This site on an immunity 8 family protein from an unclassified Stenotrophomonas mixes acidic side chains with aromatic and aliphatic ones, so a binder has to satisfy charges while covering hydrophobic surface. The binder here is a nanobody, numbered sequentially along its chain. All structures and outcomes described are model predictions, and none comes from experiment.

Target sequence: MKAVLKGMTNDYFDLEEWEPEDPLDFSLDLLLRIGGSNSSGADNFDLVVCTPKWLARYSDAGMWGRGMLVINHYDADLIRSKVVEYIDACSGEDWMSTASRLSRVFLWEFEGYKQ

Starting nanobody: QVQLQESGGGLVMTGGSLRLSCAVSGRTSSIVAYAWFRQAPGKEREFVSGMRWDNGNTYSADSVKDRFTISRDKTKNTVYLQMNSLKPEDTAVYYCAAKRPLGLTSLKRLSAIDYWGQGTQVTVSS

Predicted structure:
């Protein structure tokens, strides 16, 4: 099957009209809607895009580093391309195997459900 | 651990205003965002307004976005909710909430919240 990005949003603003005040020091919360190319459905996945400067402020007590994309500076095209590239690399035989691979980096809304 | 203490609730007439306060204490350096939720009797707890602590960006539910404003005072470690043009349907217990930097990203989801306050009652009368 082929997994595709069906939506990429943020609760605070329109991603097409936003840039961080400091492109070297930010985090960006993303909600990713991902599903099969032949399906109208999608599951929700969470991703935080962040910079090393931002991480340094929040890692003093230690931080588990899952669910993030680390980039040196804000680049909207790079963010989108990295997300799409990972989705493509995770496509497998069926949705469950694909979503399980995606969940290695993206936080899947159904992660941890007993199956 | 982080502690959240709400205050400023009470009885107010329709059309009136009220300002809620949330005093934040403990290991607050690990908190990236704060939010207000509310719960009316017999209903689910619902998102009201949220704010990123680091940059001050805010988001409010459509039902309140023109009437309620979330804000902060960094020197007092306090989060506020200014509520204007209050309506009877705003009657609820209001909760302060806090979120760590990673994990689920949307403040609108209860499961994304790491810390909750005890709540403060707001009653809007005709």
């Amino acid at each position: 099957m082929k997994a595709v990005l069906k939506g990429m949003t943020n609760d605070y603003f329109d991603l097409e009209e936003w840039e961080p005040e400091d492109p070297l020091d930010f985090s960006l919360d993303l909600l990713l809607r991902i599903g099969g190319s032949n399906s109208s459905g999608a599951d929700n996945f969470d991703l935080v895009v962040c910079t090393p400067k931002w991480l340094a402020r929040y890692s003093d007590a230690g931080m588990w580093g899952r669910g993030m994309l680390v980039i040196n500076h804000y680049d909207a095209d790079l963010i989108r391309s990295k997300v799409v590239e990972y989705i493509d690399a995770c496509s497998g035989e069926d949705w469950m195997s694909t979503a399980s691979r995606l969940s290695r980096v993206f936080l899947w809304e159904f992660e941890g459900y007993k199956q | 651990q982080v502690q959240l203490q709400e205050s400023g609730g009470g009885l107010v007439m329709t059309g009136g205003s009220l300002r809620l306060s949330c005093a934040v204490s403990g290991r607050t350096s690990s908190i990236v965002a704060y939010a207000w939720f509310r719960q009316a009797p017999g209903k689910e707890r619902e998102f009201v307004s949220g704010m990123r602590w680091d940059n001050g960006n805010t988001y409010s539910a459509d039902s309140v976005k023109d009437r309620f404003t979330i804000s902060r005072d960094k020197t007092k470690n306090t989060v506020y909710l200014q509520m204007n043009s209050l309506k009877p349907e705003d009657t609820a217990v209001y909760y302060c909430a806090a979120k760590r930097p990673l994990g689920l990203t949307s403040l609108k989801r209860l499961s994304a919240i790491d810390y909750w306050g005890q709540g403060t009652q707001v009653t809007v009368s005709s």

At the start, the nanobody's CDR1 touches the target's helical Y58. CDR2 meets target Y12, S27, D29 and W54, while CDR3 reaches from the acidic D11 and D46 to the hydrophobic V48, M63 and M68.

## Mutant 1: V32P, L107W, K108R

Combining V32P in CDR1 with L107W and K108R in CDR3 ranks far lower than the start. Originally, binder V32 rests on target Y58, L107 grazes target D11 and Y12, and K108 pairs with D11. The mutant has no reliable docked structure, so no single replacement can be blamed. The start remains the running best.

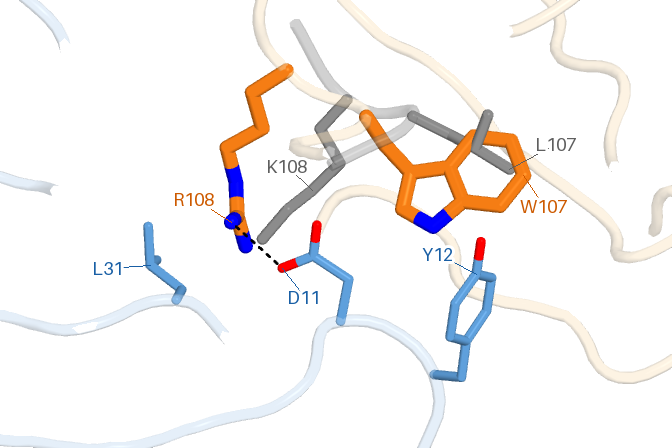
L107W and K108R near target D11, Y12 and L31, with old side chains gray, new ones orange and target residues blue. Each close-up shows one of several predicted models, with close polar atoms joined by dashes; the text counts only contacts that most of the models share.

## Mutant 2: R52K, W53D, K108R

With R52K and W53D in CDR2 and K108R in CDR3, the nanobody is predicted to bind better. Lysine keeps arginine's contacts with target Y12, S27 and D29 and adds a hydrogen bond to the S27 backbone. Binder D53 brushes target Y58, whereas tryptophan had no steady partner, and binder D54 gains hydrogen bonds to target S27 and Y58. R108 loses the salt bridge to target D11. The gain plausibly comes from a better-seated CDR2, and all three replacements enter the running best.

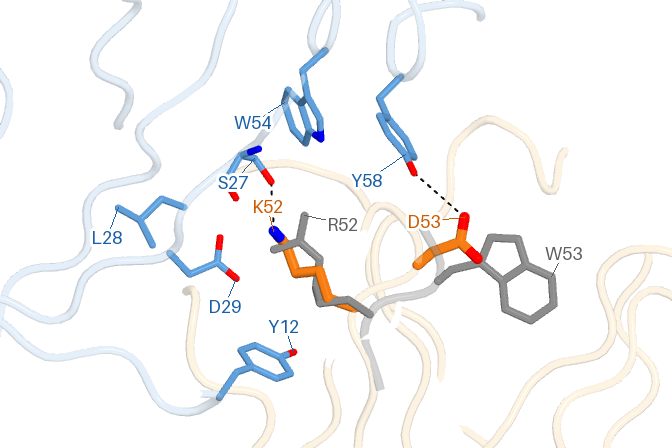
R52K and W53D with target Y12, S27, D29, W54 and Y58.

## Mutant 3: L104Y, T105Y, R109N

The CDR3 replacements L104Y, T105Y and R109N leave the ranking about level. Y104 extends beyond leucine's contact with target D46 to target L107, W108 and E109. Y105 packs on target V48 and L107 but lacks threonine's side-chain hydrogen bond to D46, and N109 gives up the salt bridge there. New packing may offset lost polar bonds. None is kept.

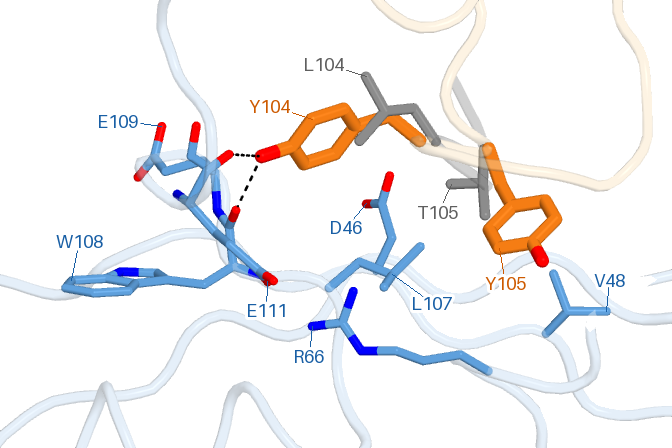
T105Y and L104Y with target D46, V48, L107, W108 and E109.

## Mutant 4: D53S

The calculation disfavors D53S in CDR2, so aspartate stays. Either side chain only skims target Y58, but with serine, binder D54 loses its backbone hydrogen bond to Y58 and binder P101 leaves target W54. Aspartate may therefore act indirectly, by positioning its loop.

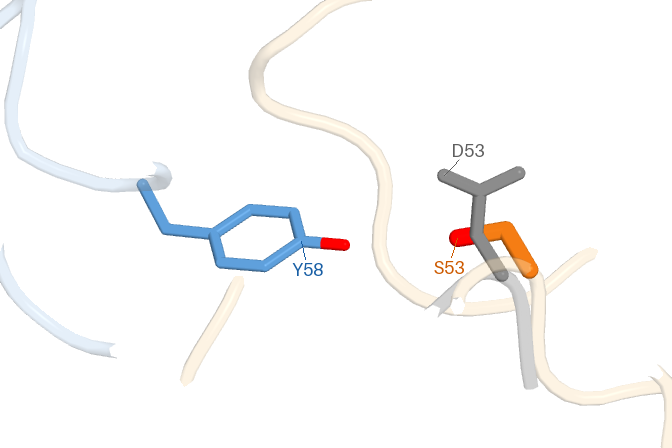
D53S beside target Y58.

## Mutant 5: S106N

S106N in CDR3 has essentially no predicted effect and is not kept. Serine hydrogen-bonds to target D11, while the longer asparagine merely approaches D11 and D46. The salt bridge from binder K52 to target D29 also disappears, suggesting that neither bond is decisive.

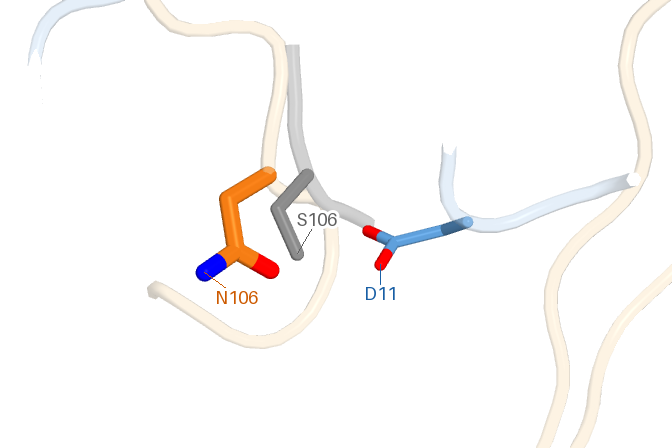
S106N beside target D11.

## Mutant 6: Y59F

Y59F in CDR2 ranks alongside the running best, which keeps tyrosine. Both rings lie against target D11 and Y12, so the hydroxyl appears dispensable in this design.

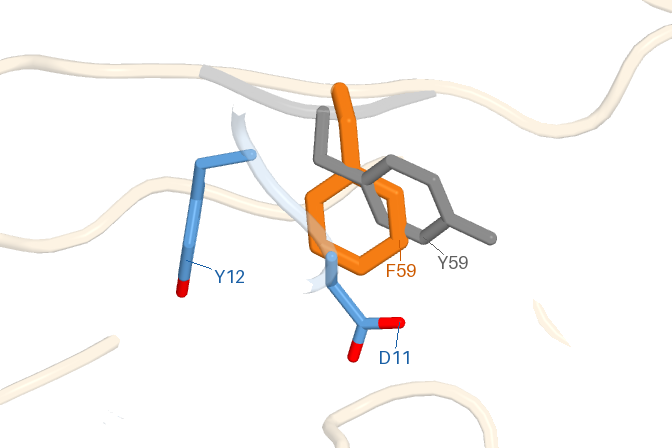
Y59F with target D11 and Y12.

## Mutant 7: P101M

P101M in CDR3 makes the nanobody less likely to bind, by the model, and is dropped. Proline sits against target W54, Y58 and M63; methionine retains W54 and M63 but misses Y58. A long, flexible side chain may fit poorly beside this helix.

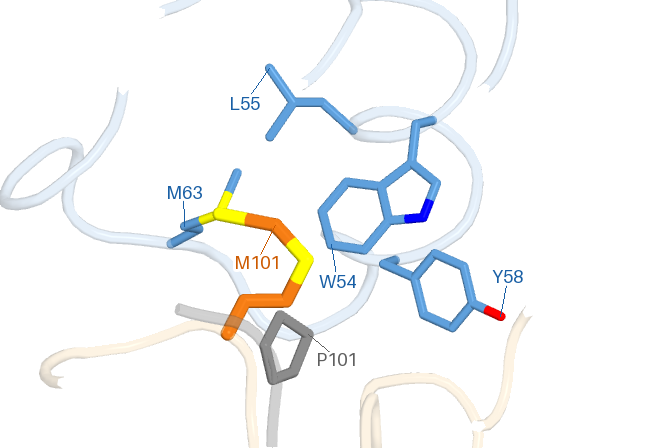
P101M with target W54, L55, Y58 and M63.

## Mutant 8: I31L, L102V, G103S

Together, I31L in CDR1 and L102V and G103S in CDR3 are neither favored nor disfavored. Binder residue 31 stays at the fringe of target Y58, and residue 103 at the fringe of target L107. The shorter V102 loses leucine's packing on target V48, M63 and M68. The contacts do not explain why that loss is tolerated. The running best is unchanged.

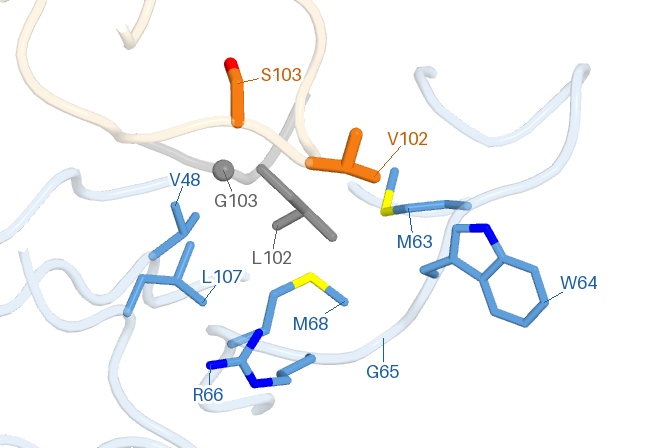
L102V and G103S with target V48, M63, M68 and L107.

## Mutant 9: P101A

The ranking holds steady with P101A in CDR3, and proline is retained. Alanine touches target M63 but neither W54 nor Y58. Losing Y58 is thus unlikely to explain methionine's result by itself; side-chain size fits both outcomes better.

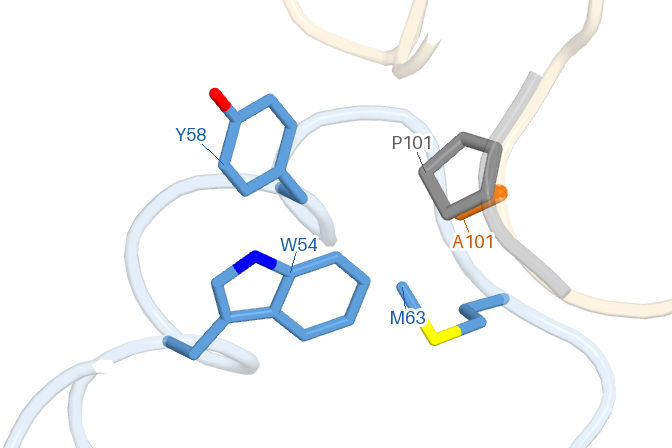
P101A with target W54, Y58 and M63.

## Mutant 10: S29H

For S29H in CDR1, the predicted effect is negligible. Serine hovers near target R57, Y58 and D60, whereas histidine packs on target A61. Meanwhile binder P101 slips off target W54 and Y58, so the added contact may be only a trade. It is not carried forward.

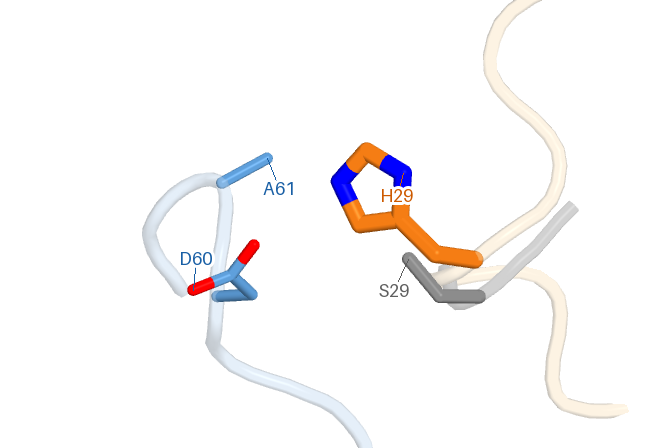
S29H with target D60 and A61.

## Mutant 11: K52R, D53W

K52R and D53W restore the original CDR2, and the mutant ranks lower. Arginine still pairs with target D29 but misses the S27 backbone, and tryptophan finds no lasting partner. Binder D54 loses its hydrogen bonds to target S27, W54 and Y58. Because binder R108 is present in both designs, the comparison credits K52 and D53 as a pair, and they stay.

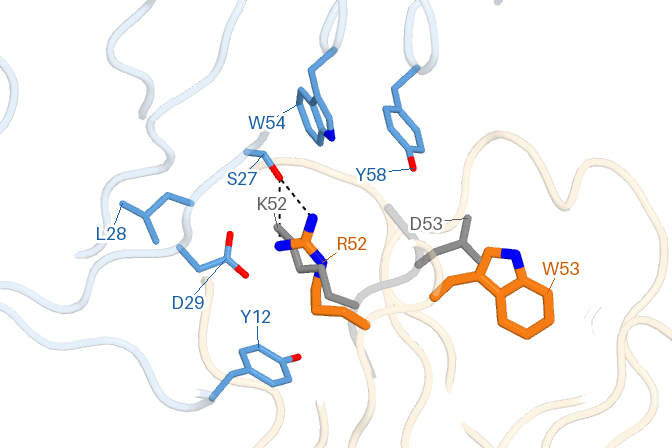
K52R and D53W with target Y12, S27, D29, W54 and Y58.

## Mutant 12: R100V, L104P

R100V and L104P in CDR3 are favored by the calculation, and both join the running best. Neither arginine nor valine at 100 steadily touches the target, and proline has less contact with target D46 than leucine did. Binder L102 now packs on target W64, and binder D54 bonds to the target S27 backbone. However, K52 loses target D29, and P101 loses target W54 and Y58. The benefit may lie in loop shape, since proline and branched valine restrict the backbone, but their contributions cannot be separated.

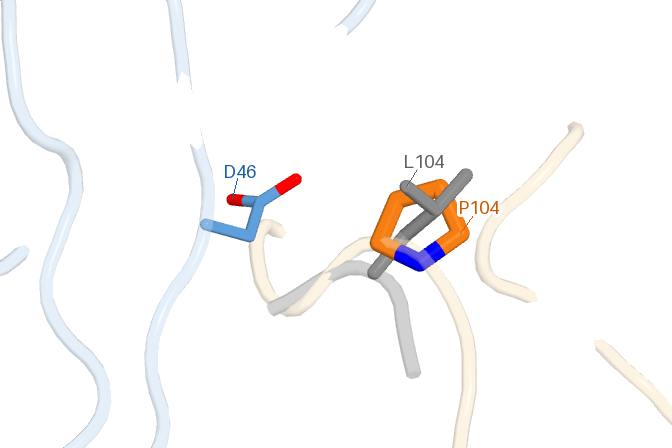
L104P beside target D46.

## Mutant 13: S30P, P101A, L102A

The predicted effect of S30P in CDR1 with P101A and L102A in CDR3 is negative. P30 packs more closely on target Y58 than serine did, but A101 leaves target M63 and A102 exchanges target W64 for M68. Binder R108, which pairs with target D11 in the running best, loses that bridge. Trimming both neighbors may remove too much hydrophobic surface, although P30 could also be responsible. All are discarded.

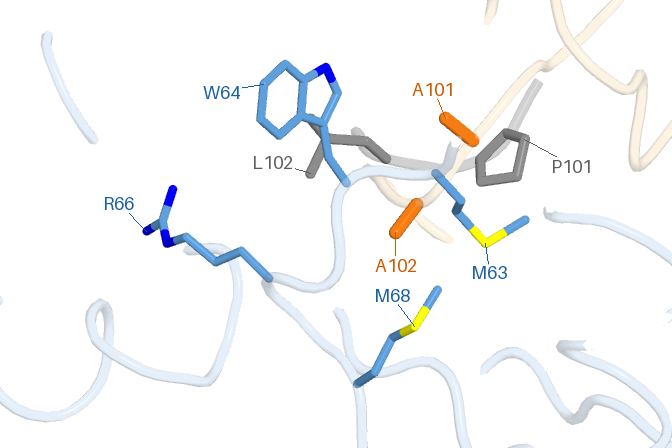
L102A and P101A with target M63, W64, R66 and M68.

## Mutant 14: N57A

N57A in CDR2 ranks higher and becomes the running best. Asparagine packs on target Y12, while alanine reaches both Y12 and F13. Binder K52 also gains a backbone hydrogen bond to Y12, though binder D54 releases the target S27 backbone. A methyl group probably nestles against these rings more easily than a polar amide.

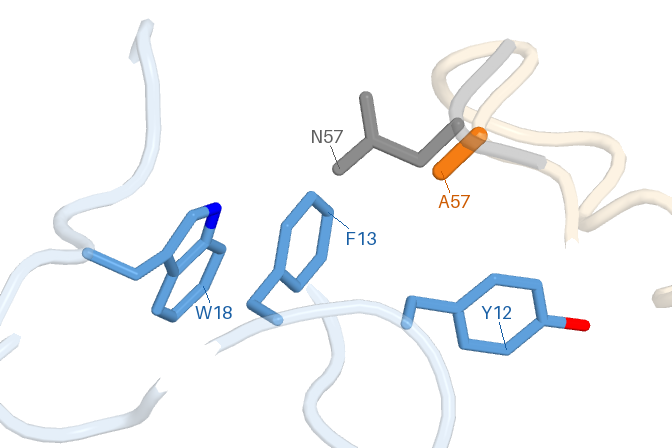
N57A with target Y12, F13 and W18.

## Mutant 15: I31M, D53E, L107V

A mutant carrying I31M in CDR1, D53E in CDR2 and L107V in CDR3 is predicted to bind far worse and is set aside. Binder residues 31 and 107 remain marginal to target Y58 and Y12, respectively. D53 by now both hydrogen-bonds to and packs on Y58; glutamate keeps only the bond. Backbone hydrogen bonds from binder K52 to Y12 and D54 to Y58 vanish. The longer acid may displace CDR2, but it is not tested alone.

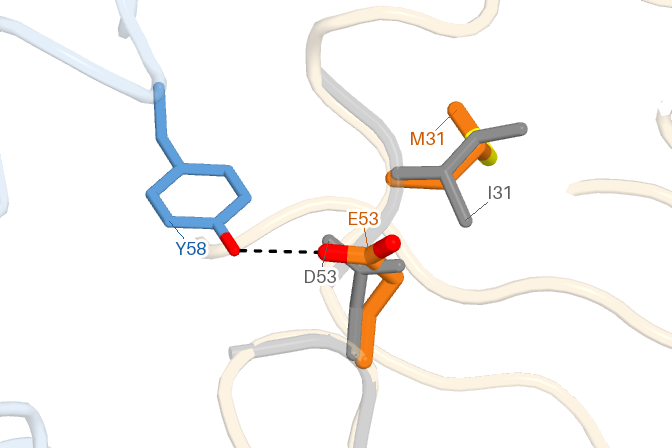
D53E and I31M beside target Y58.

## Mutant 16: N55L, Y59S, P104L

The calculation strongly disfavors N55L and Y59S in CDR2 combined with P104L in CDR3. L55 packs on target F13 and W18, where asparagine only grazed F13, and L104 sits closer than proline to target D46 and L107. S59 bonds to the target D11 backbone and still touches Y12, but lacks the ring's packing on D11. Binder K52 regains target D29 yet loses its backbone bond to Y12, and binder D53 loses its bond to target Y58. Disturbed CDR2 seating may outweigh the new packing. None is adopted.

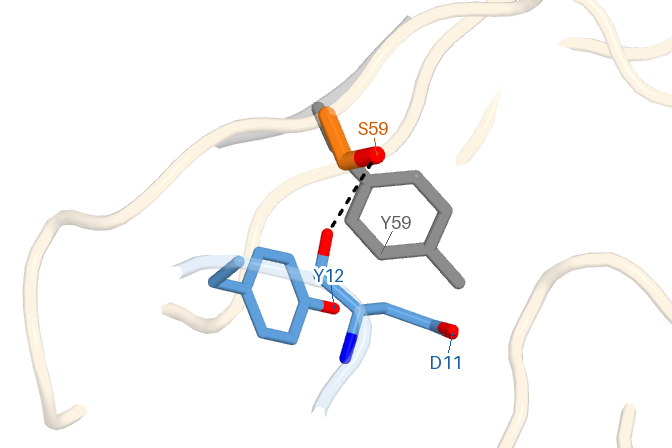
Y59S with target D11 and Y12.

## What the predictions favor

The best design overall is mutant 14, carrying R52K, W53D, N57A, R100V, L104P and K108R. It ranks far higher than the start and has a confidently predicted interface.

Final nanobody: QVQLQESGGGLVMTGGSLRLSCAVSGRTSSIVAYAWFRQAPGKEREFVSGMKDDNGATYSADSVKDRFTISRDKTKNTVYLQMNSLKPEDTAVYYCAAKVPLGPTSLRRLSAIDYWGQGTQVTVSS

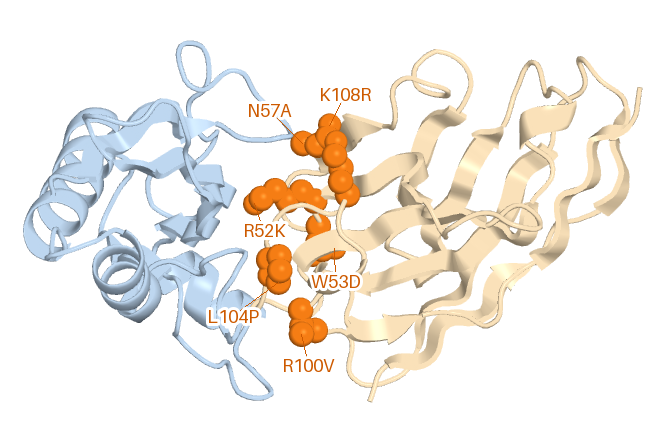
The final complex, with the target pale blue, the binder pale orange and side chains that differ from the start as orange spheres.

The predictions chiefly favor a closely seated CDR2. That means K52 bonding to target Y12 and S27, short acids at binder 53 and 54 against target W54 and Y58, and a small nonpolar residue at 57 beside target Y12 and F13. Either tyrosine or phenylalanine suits binder 59.

In CDR3, they favor a compact residue at 101 near target M63 and the V100 and P104 pair, with L102 on target W64. Binder T105 and R109 meet target D46, and S106 and R108 meet target D11, though individual polar bonds here appear negotiable.

They argue against serine at binder 53, methionine at 101 and a return to R52 with W53. Glutamate at 53, serine at 59, proline at 32 and paired alanines at 101 and 102 are suspect, but appear only in combinations. Added contacts alone are a poor guide, especially when they come at the cost of CDR2's backbone hydrogen bonds.